The target is a LuxR family two-component transcriptional regulator, possibly just one domain of it: MRNKEHYALKQRHMSLTPREHEVLTLAISGMLNKQIAAELGVSEITVKVHRRRVMEKMQVRSVAELVRAVERLTNSQPAE

The starting binder is a nanobody, numbered sequentially along its chain: QVQLVETGGGLVQAGGSLRLSCAASGNIGIIYSMGWYRQAPGKQRELVAAIHIYGVTYYADSVQGRFTISRDNAKNAVYLQMNSLTPEDTAVYFCNARLISRSGNADGNNYWGQGTQVTVSS

Predicted structure:
């Protein structure tokens, strides 16, 4: 069961576009949409679109959930 | 301006091991992903392994369990430990780095090394 859930999560992470990976990376580092927009050189509206796509593809509803999802991917060993 | 330098390729007998290294230098921002691709003569380049800045790894099915990717963020370096090599692993191995794009240019921050030859003899 846990291996199937991890595989599904990894597939969702792999489905992100390069720009979505960049937005994910900056968001989980703690940047707000305005800061991400400045870093990437795009509008805040563009960041909001990408962030929504990241949340949809990763099937999470908040940055806190996104951080936990990424931690699960990096912590691939099941509880023993 | 980012330059990637690969080392560690060479000739090895089947069943042997090699460790590839790649270091990024230059005016580096945030490298969110580093990885290794390979291309054998007459074949398309394929992803071998990738590692993201936050530690998530990905491996091609053909190398799963035999190869291990790791990253040293302080050195902006990526490593590929290749064990149980077979002649089918013979290829030029390329280092790849993907940086956070600035100024809206999504294409301009995907960098490649020159490649290092790995040859596995039977």
């Amino acid at each position: 069961m846990r291996n199937k859930e991890h595989y599904a999560l990894k597939q969702r992470h792999m489905s992100l576009t390069p720009r979505e990976h960049e937005v994910l990376t900056l968001a989980i580092s703690g940047m707000l949409n305005k800061q991400i927009a400045a870093e990437l050189g795009v509008s805040e509206i563009t960041v909001k679109v990408h962030r929504r796509r990241v949340m949809e593809k990763m099937q999470v509803r908040s940055v806190a959930e996104l951080v936990r999802a990424v931690e699960r991917l990096t912590n691939s060993q099941p509880a023993e | 301006q980012v330059q990637l330098v690969e080392t560690g390729g060479g000739l090895v007998q089947a069943g042997g091991s090699l460790r590839l290294s790649c270091a990024a230098s230059g005016n580096i921002g945030i490298i969110y992903s580093m990885g290794w691709y390979r291309q054998a003569p007459g074949k398309q380049r394929e992803l071998v392994a990738a590692i993201h800045i936050y530690g998530v790894t990905y491996y091609a099915d053909s190398v799963q369990g035999r190869f291990t990717i790791s990253r040293d963020n302080a050195k902006n370096a990526v490593y590929l430990q290749m064990n149980s090599l077979t002649p089918e692993d013979t290829a030029v191995y390329f280092c790849n780095a993907r940086l956070i794009s600035r100024s809206g240019n999504a294409d301009g921050n995907n960098y490649w090394g020159q490649g290092t030859q790995v040859t596995v003899s039977s």

The structures and binding effects described here, however plausible, are computed predictions and not measurements.

Is predicted binding preserved when the nanobody takes H52R in CDR2 and R102Q in CDR3? No, it is greatly reduced. In the starting design, H52 rests against the target's H13 and H21, and R102 forms a salt bridge with the target's E39. The step puts a long, charged side chain at the first site and removes the charge from the second. The variant has no reliable docked position, and either change could be responsible. The starting design remains the running best.

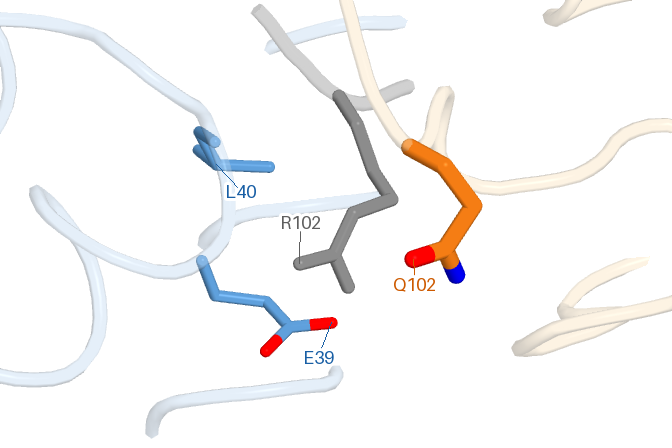
R102Q near the target's E39 and L40, with the variant overlaid on the earlier pose, the old side chain gray, the new one orange and target residues blue. The close-ups each come from a single predicted structure, whose polar contacts are dashed; the text goes by what most predictions agree on, which may be fewer bonds.

Can a variant with S103T and G104F, both in CDR3, out-bind the running best in the prediction? No, it ties. Originally S103 grazes the target's L40, and G104 makes a backbone-to-backbone hydrogen bond with it. Now T103 brushes the target's R19, F104 lies against that arginine, and the binder's R102 takes up contact with L40. However, R102 loses its salt bridge, and the binder's Y32 leaves the target's T25. Gains and losses seem to cancel, and neither change is kept.

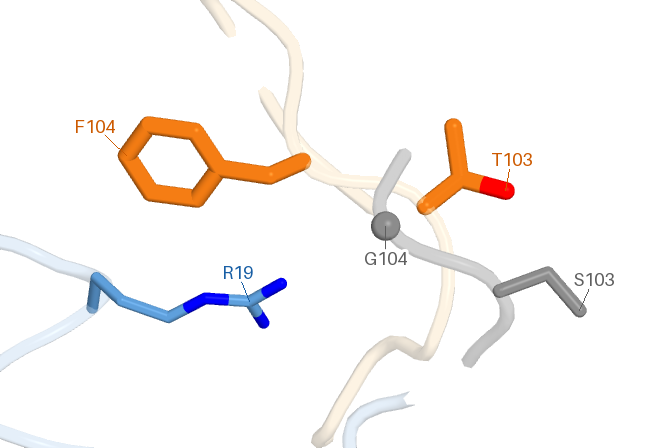
G104F and S103T beside the target's R19, with the old binder overlaid on the new pose.

Does combining Y32F in CDR1 with S103D in CDR3 cost predicted affinity? Yes, a great deal is lost. Y32 normally sits against H21, E22 and T25 on a target helix, while S103 only skims the target's L40. Phenylalanine keeps the ring but lacks a hydroxyl suited to those polar neighbors, and aspartate brings negative charge toward a region containing the target's E22 and E39. Either could explain why no convincing complex emerges.

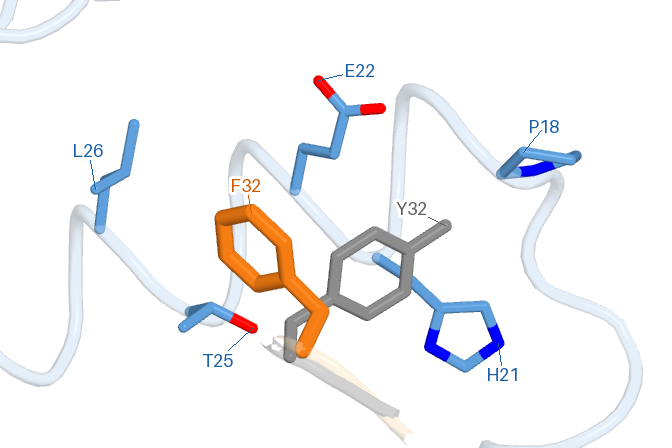
Y32F among the target's P18, H21, E22, T25 and L26, with the variant overlaid on the earlier pose.

Is the Y58E variant, altered in CDR2, a weaker or stronger partner for the target? Weaker, the prediction suggests. The ring of Y58 lies against the target's M14, whereas glutamate hardly reaches it. A charged carboxylate is probably a poor companion for the greasy methionine side chain, so tyrosine stays.

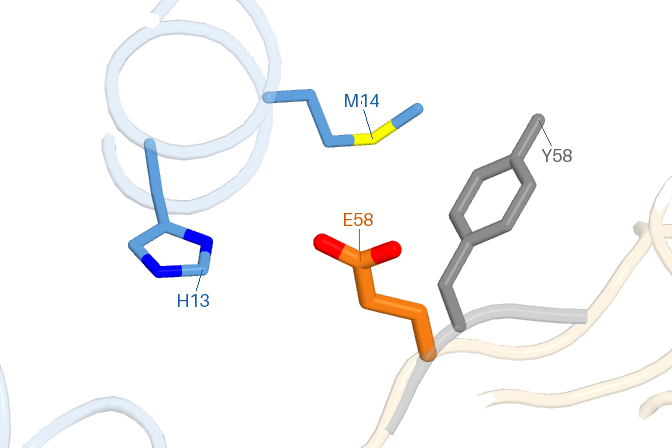
Y58E next to the target's H13 and M14.

Can I100P with S101G, in CDR3, be regarded as beneficial for predicted engagement of the target? No, the pair is severely detrimental. I100 nestles against the target's E22 and L26, and the backbone of S101 hydrogen-bonds to E22. Proline restricts the backbone and offers less hydrophobic reach, while glycine loosens the chain next door. Together they may distort this stretch of loop, and the variant cannot be placed on the target with confidence.

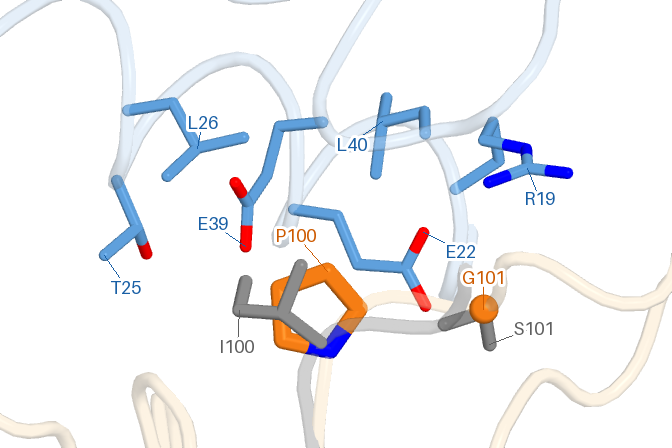
I100P and S101G with the target's R19, E22, T25, L26, E39 and L40.

Is the variant pairing I100P with S103N predicted to be the better binder here? No, it is predicted to be far worse. S101 is intact this time, and the second change affects only a marginal contact with the target's L40, yet again there is no dependable pose. Suspicion falls on the shared proline, which replaces the isoleucine resting on the target's E22 and L26, although I100P is never tested alone.

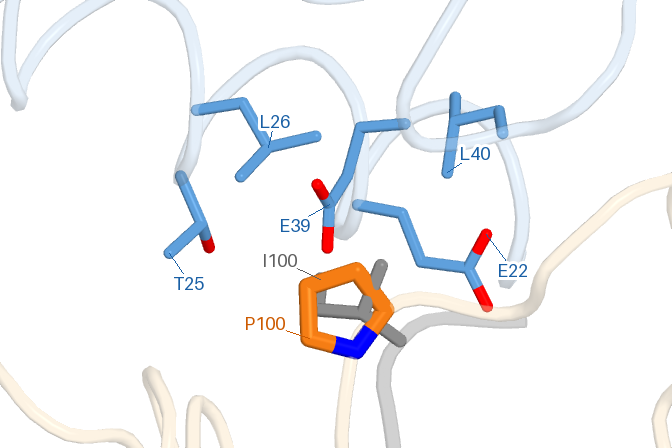
I100P facing the target's E22, T25, L26, E39 and L40.

Does modelled binding survive R98Y and S103I in CDR3? No, it drops sharply. R98 has no persistent contact with the target and S103 scarcely meets the target's L40, so the old contacts do not explain why the docking becomes uncertain. Bulky, less polar replacements might alter how the loop folds, but that is conjecture.

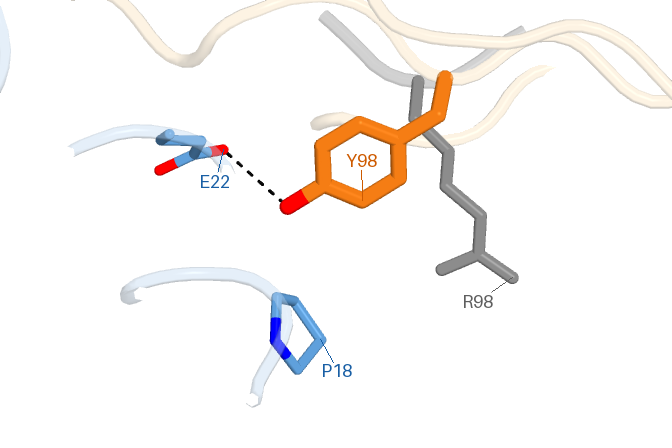
R98Y with the target's P18 and E22.

Can the I53M variant, changed in CDR2, be expected to out-bind the running best? No, it comes out level. The longer, flexible methionine settles against the target's T25, which isoleucine only grazes, and the binder's V56 gains contact with the target's T74. Meanwhile the salt bridge from the binder's R102 to the target's E39 disappears. The extra packing brings no net benefit, and I53 is retained.

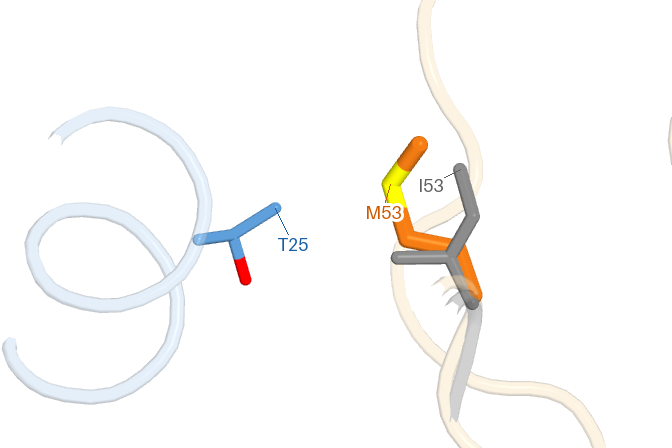
I53M beside the target's T25.

Does the G55S variant lose affinity for the target in the model? Yes, affinity is lost. Both glycine and serine make only glancing contact with the target's T74, but with serine the binder shifts its position. Glycine allows backbone angles that other residues resist, so it may help this part of CDR2 present the neighboring Y54 and V56 to the target.

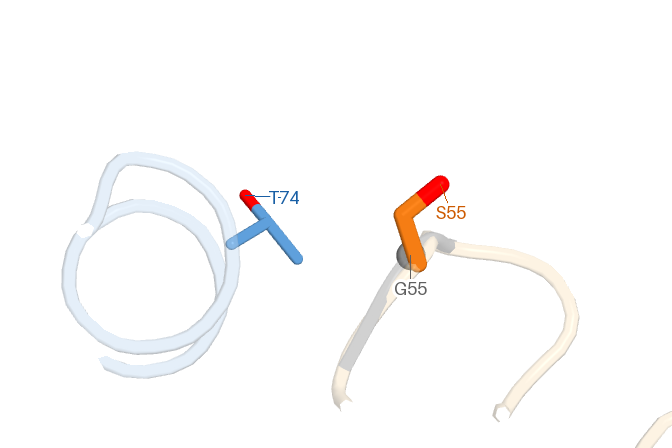
G55S close to the target's T74.

Do H52S and S101V together make a weaker or stronger predicted partner? Much weaker, it appears. Serine removes the ring that meets the target's H13 and H21, and valine puts a branched, nonpolar group where the binder's backbone bonds to the target's E22. No trustworthy arrangement is found, and with CDR2 and CDR3 both altered, the blame cannot be assigned.

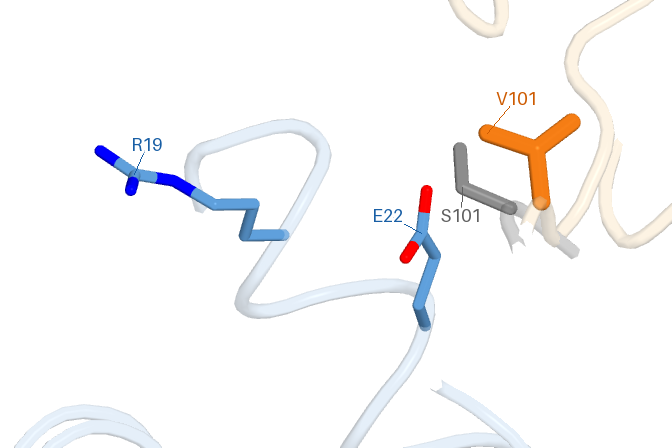
S101V near the target's R19 and E22.

Can S101I alone be regarded as beneficial for modelled engagement? No, it is highly detrimental. The hydrogen bond from S101 to the target's E22 uses the backbone, so in principle another residue could supply it, yet the isoleucine variant finds no secure placement. A branched hydrophobic side chain may fit badly near the target's charged R19 and E22, or disturb the loop's shape. This suggests that valine could have been harmful by itself in the previous step.

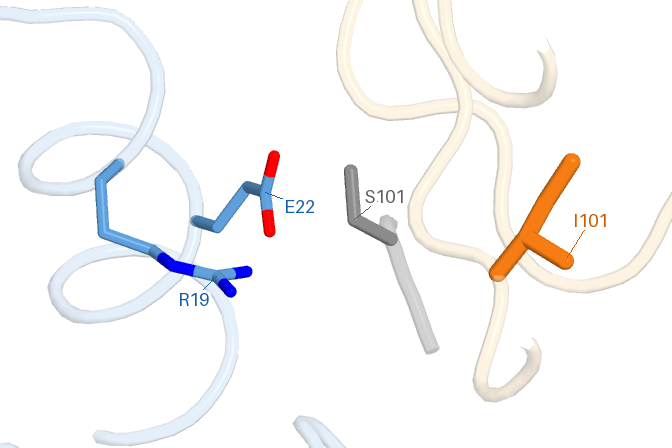
S101I near the target's R19 and E22, with the variant overlaid on the earlier pose.

Is the H52T variant predicted to be the better binder here? Yes, it is predicted better. Histidine lies against the target's H13 and H21, while threonine only brushes H13. The binder's R102 also gives up its salt bridge with the target's E39, and hydrogen-bonds to the backbone of the target's A38. These contacts do not account for the gain, though histidine may simply be an imperfect match for two other histidines. H52T is carried forward as the new running best.

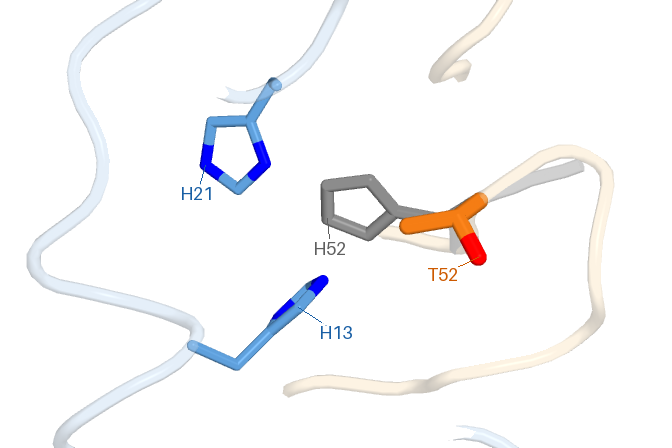
H52T opposite the target's H13 and H21.

Is computed binding preserved when D107G is added in CDR3? Yes, it is essentially preserved. Neither aspartate nor glycine holds a lasting contact with the target, so the charge here seems dispensable. A hydrogen bond appears between the binder's T57 and the target's Q77 without a clear payoff, and the change is not adopted.

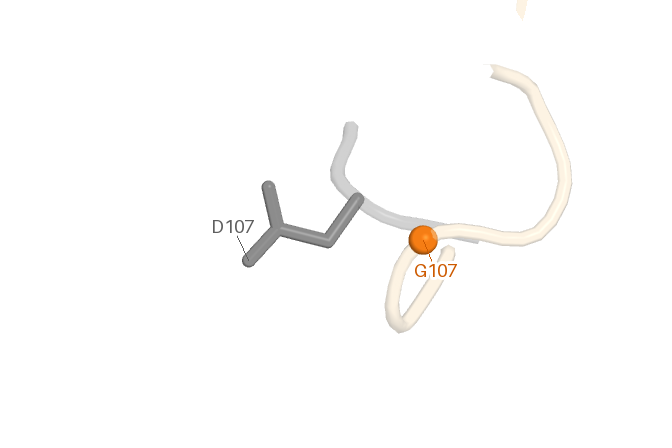
D107G, with no target residue near enough to be drawn.

Can the L99F variant out-bind the running best in the prediction? No, it falls short. Leucine and phenylalanine at this CDR3 position both make only slight contact with the target's E22, so the interface offers no evident explanation. The rigid ring may be harder to accommodate within the binder itself. L99 stays.

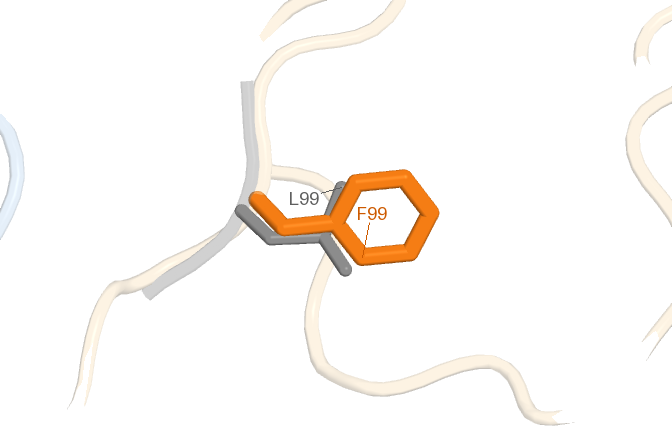
L99F, with no target residue within drawing range.

Does the variant carrying Y58N and D107G lose predicted affinity? No, affinity is preserved. N58 still rests on the target's M14, G107 stays clear of the target, and the binder's R102 regains its salt bridge with the target's E39. Position 58 therefore seems not to require a ring. Neutral asparagine keeps a contact that charged glutamate largely lost, although the two are tried in different backgrounds. The running best is unchanged.

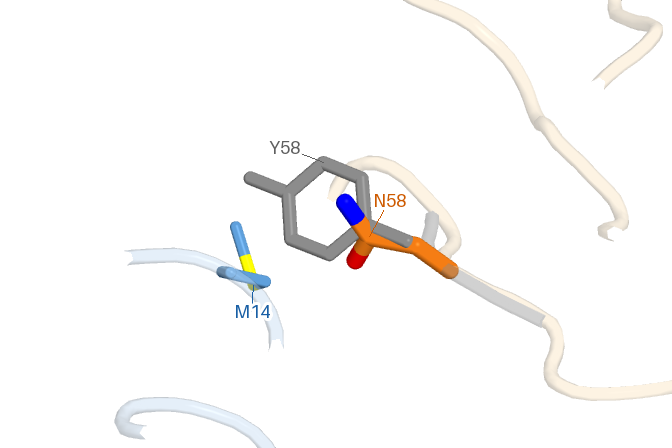
Y58N against the target's M14.

With L99R and R102Y in CDR3, is the nanobody a weaker or stronger modelled partner? Apparently neither. R99 just skirts the target's E22, as leucine does. At 102, the hydrogen bond to the backbone of the target's A38 gives way to a tyrosine lying across the target's E39, L40 and G41, where a helix runs into a loop. Broad packing seems able to stand in for arginine's polar contact, at least in this pairing. Neither change is kept.

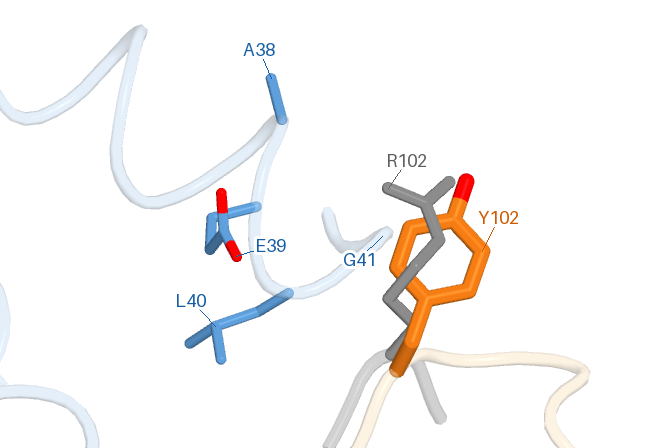
R102Y alongside the target's A38, E39, L40 and G41.

Can T52S with R102E be regarded as beneficial for predicted engagement? No, the combination is very damaging, and no credible pose remains. Serine drops the methyl group from a residue in light contact with the target's H13. Glutamate cannot donate arginine's hydrogen bond to the target's A38 backbone, and it puts negative charge near the target's E39. Repulsion is plausible, but serine at 52 also features in an earlier large loss, so both changes are suspects.

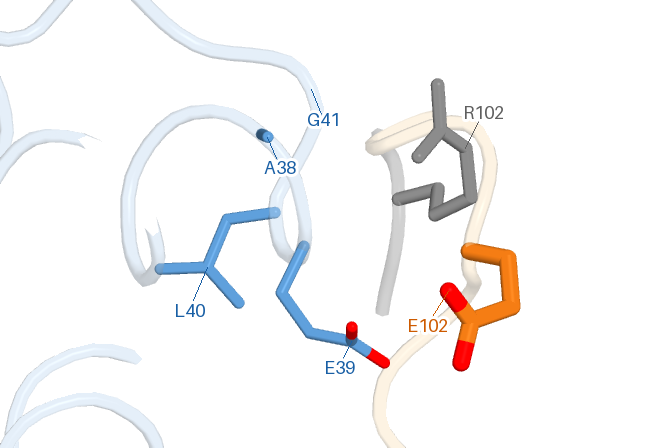
R102E by the target's A38, E39, L40 and G41, with the variant overlaid on the earlier pose.

Is the variant with G29S in CDR1 and T52Y in CDR2 predicted to be the better binder here? Yes, the prediction improves. Position 29 makes no sustained contact with the target as either residue. Y52, unlike threonine, packs against both of the target's histidines, H13 and H21, and hydrogen-bonds to H21. The binder's Y58 gains a hydrogen bond to the backbone of the target's K10, and R102 again pairs with the target's E39. Tyrosine's ring and hydroxyl offer the likelier explanation, though a contribution from G29S cannot be excluded. Both changes enter the running best.

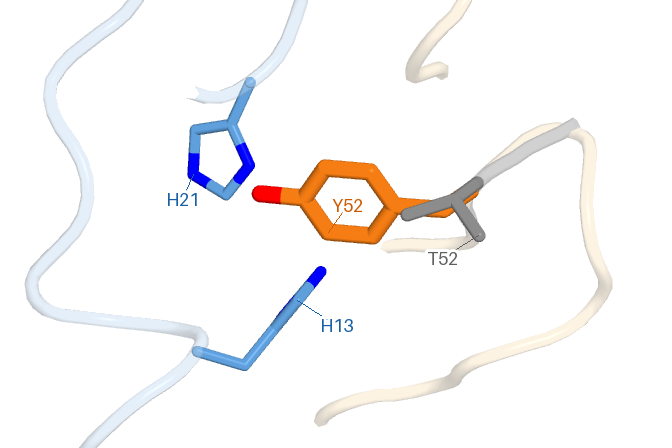
T52Y with the target's H13 and H21.

Is predicted binding preserved after Y52D and Y54S in CDR2? No, it is drastically reduced. Besides removing the ring of Y52 from the target's H13 and H21, this step strips out Y54, which hydrogen-bonds to H13 and packs against the target's H13, L24, T25, I28 and V70. Short, polar side chains are unlikely to cover that largely hydrophobic patch, and the variant has no well-defined pose. The separate costs are unknown, and both tyrosines stay.

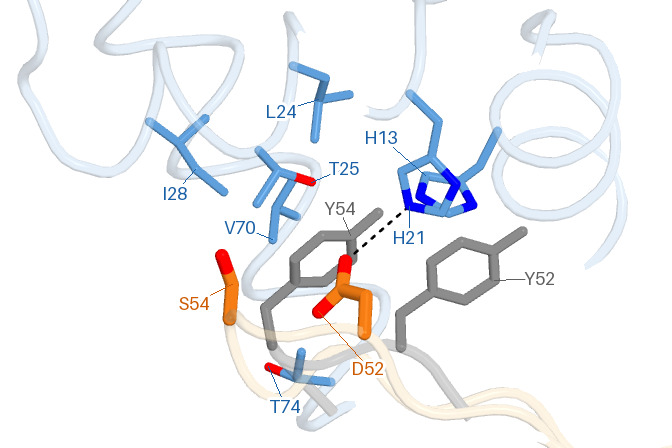
Y54S and Y52D amid the target's H13, H21, L24, T25, I28, V70 and T74.

The best design overall carries G29S and H52Y, the latter reached by way of threonine. It has a confidently modelled interface and is predicted to bind far better than the start: QVQLVETGGGLVQAGGSLRLSCAASGNISIIYSMGWYRQAPGKQRELVAAIYIYGVTYYADSVQGRFTISRDNAKNAVYLQMNSLTPEDTAVYFCNARLISRSGNADGNNYWGQGTQVTVSS

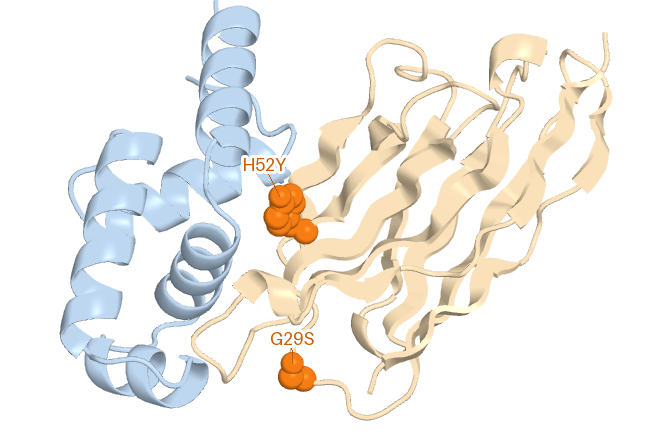
The whole final complex, with the target pale blue, the binder pale orange and side chains that differ from the start shown as orange spheres.

Against this target, the predictions favor a CDR2 that covers the helical surface with rings and hydrophobic groups. Tyrosine at 52 meets the target's H13 and H21, tyrosine at 54 spans the patch around L24, I28 and V70, and valine at 56 rests on H13, L73 and T74. Glycine is preferred to serine at 55. The binder's T57 backbone bonds to the target's K10, and position 58 does better with a neutral residue, preferably tyrosine, beside the target's M14. In CDR1, the favored design keeps Y32 against the target's H21, E22 and T25.

In CDR3, the predictions favor isoleucine at 100 against the target's E22 and L26, serine at 101, and arginine at 102 near the target's E39, though that salt bridge is not essential. Loop shape probably matters too, since the backbones of the binder's S101, S103 and G104 bond to the target's R19, while its A106 rests on P18 and R19. The single changes to avoid are glutamate at 58, serine at 55, phenylalanine at 99 and especially isoleucine at 101. Proline at 100, serine at 52 or 54, and acidic residues at 52, 102 or 103 also warrant caution, although their large predicted losses come only from paired changes.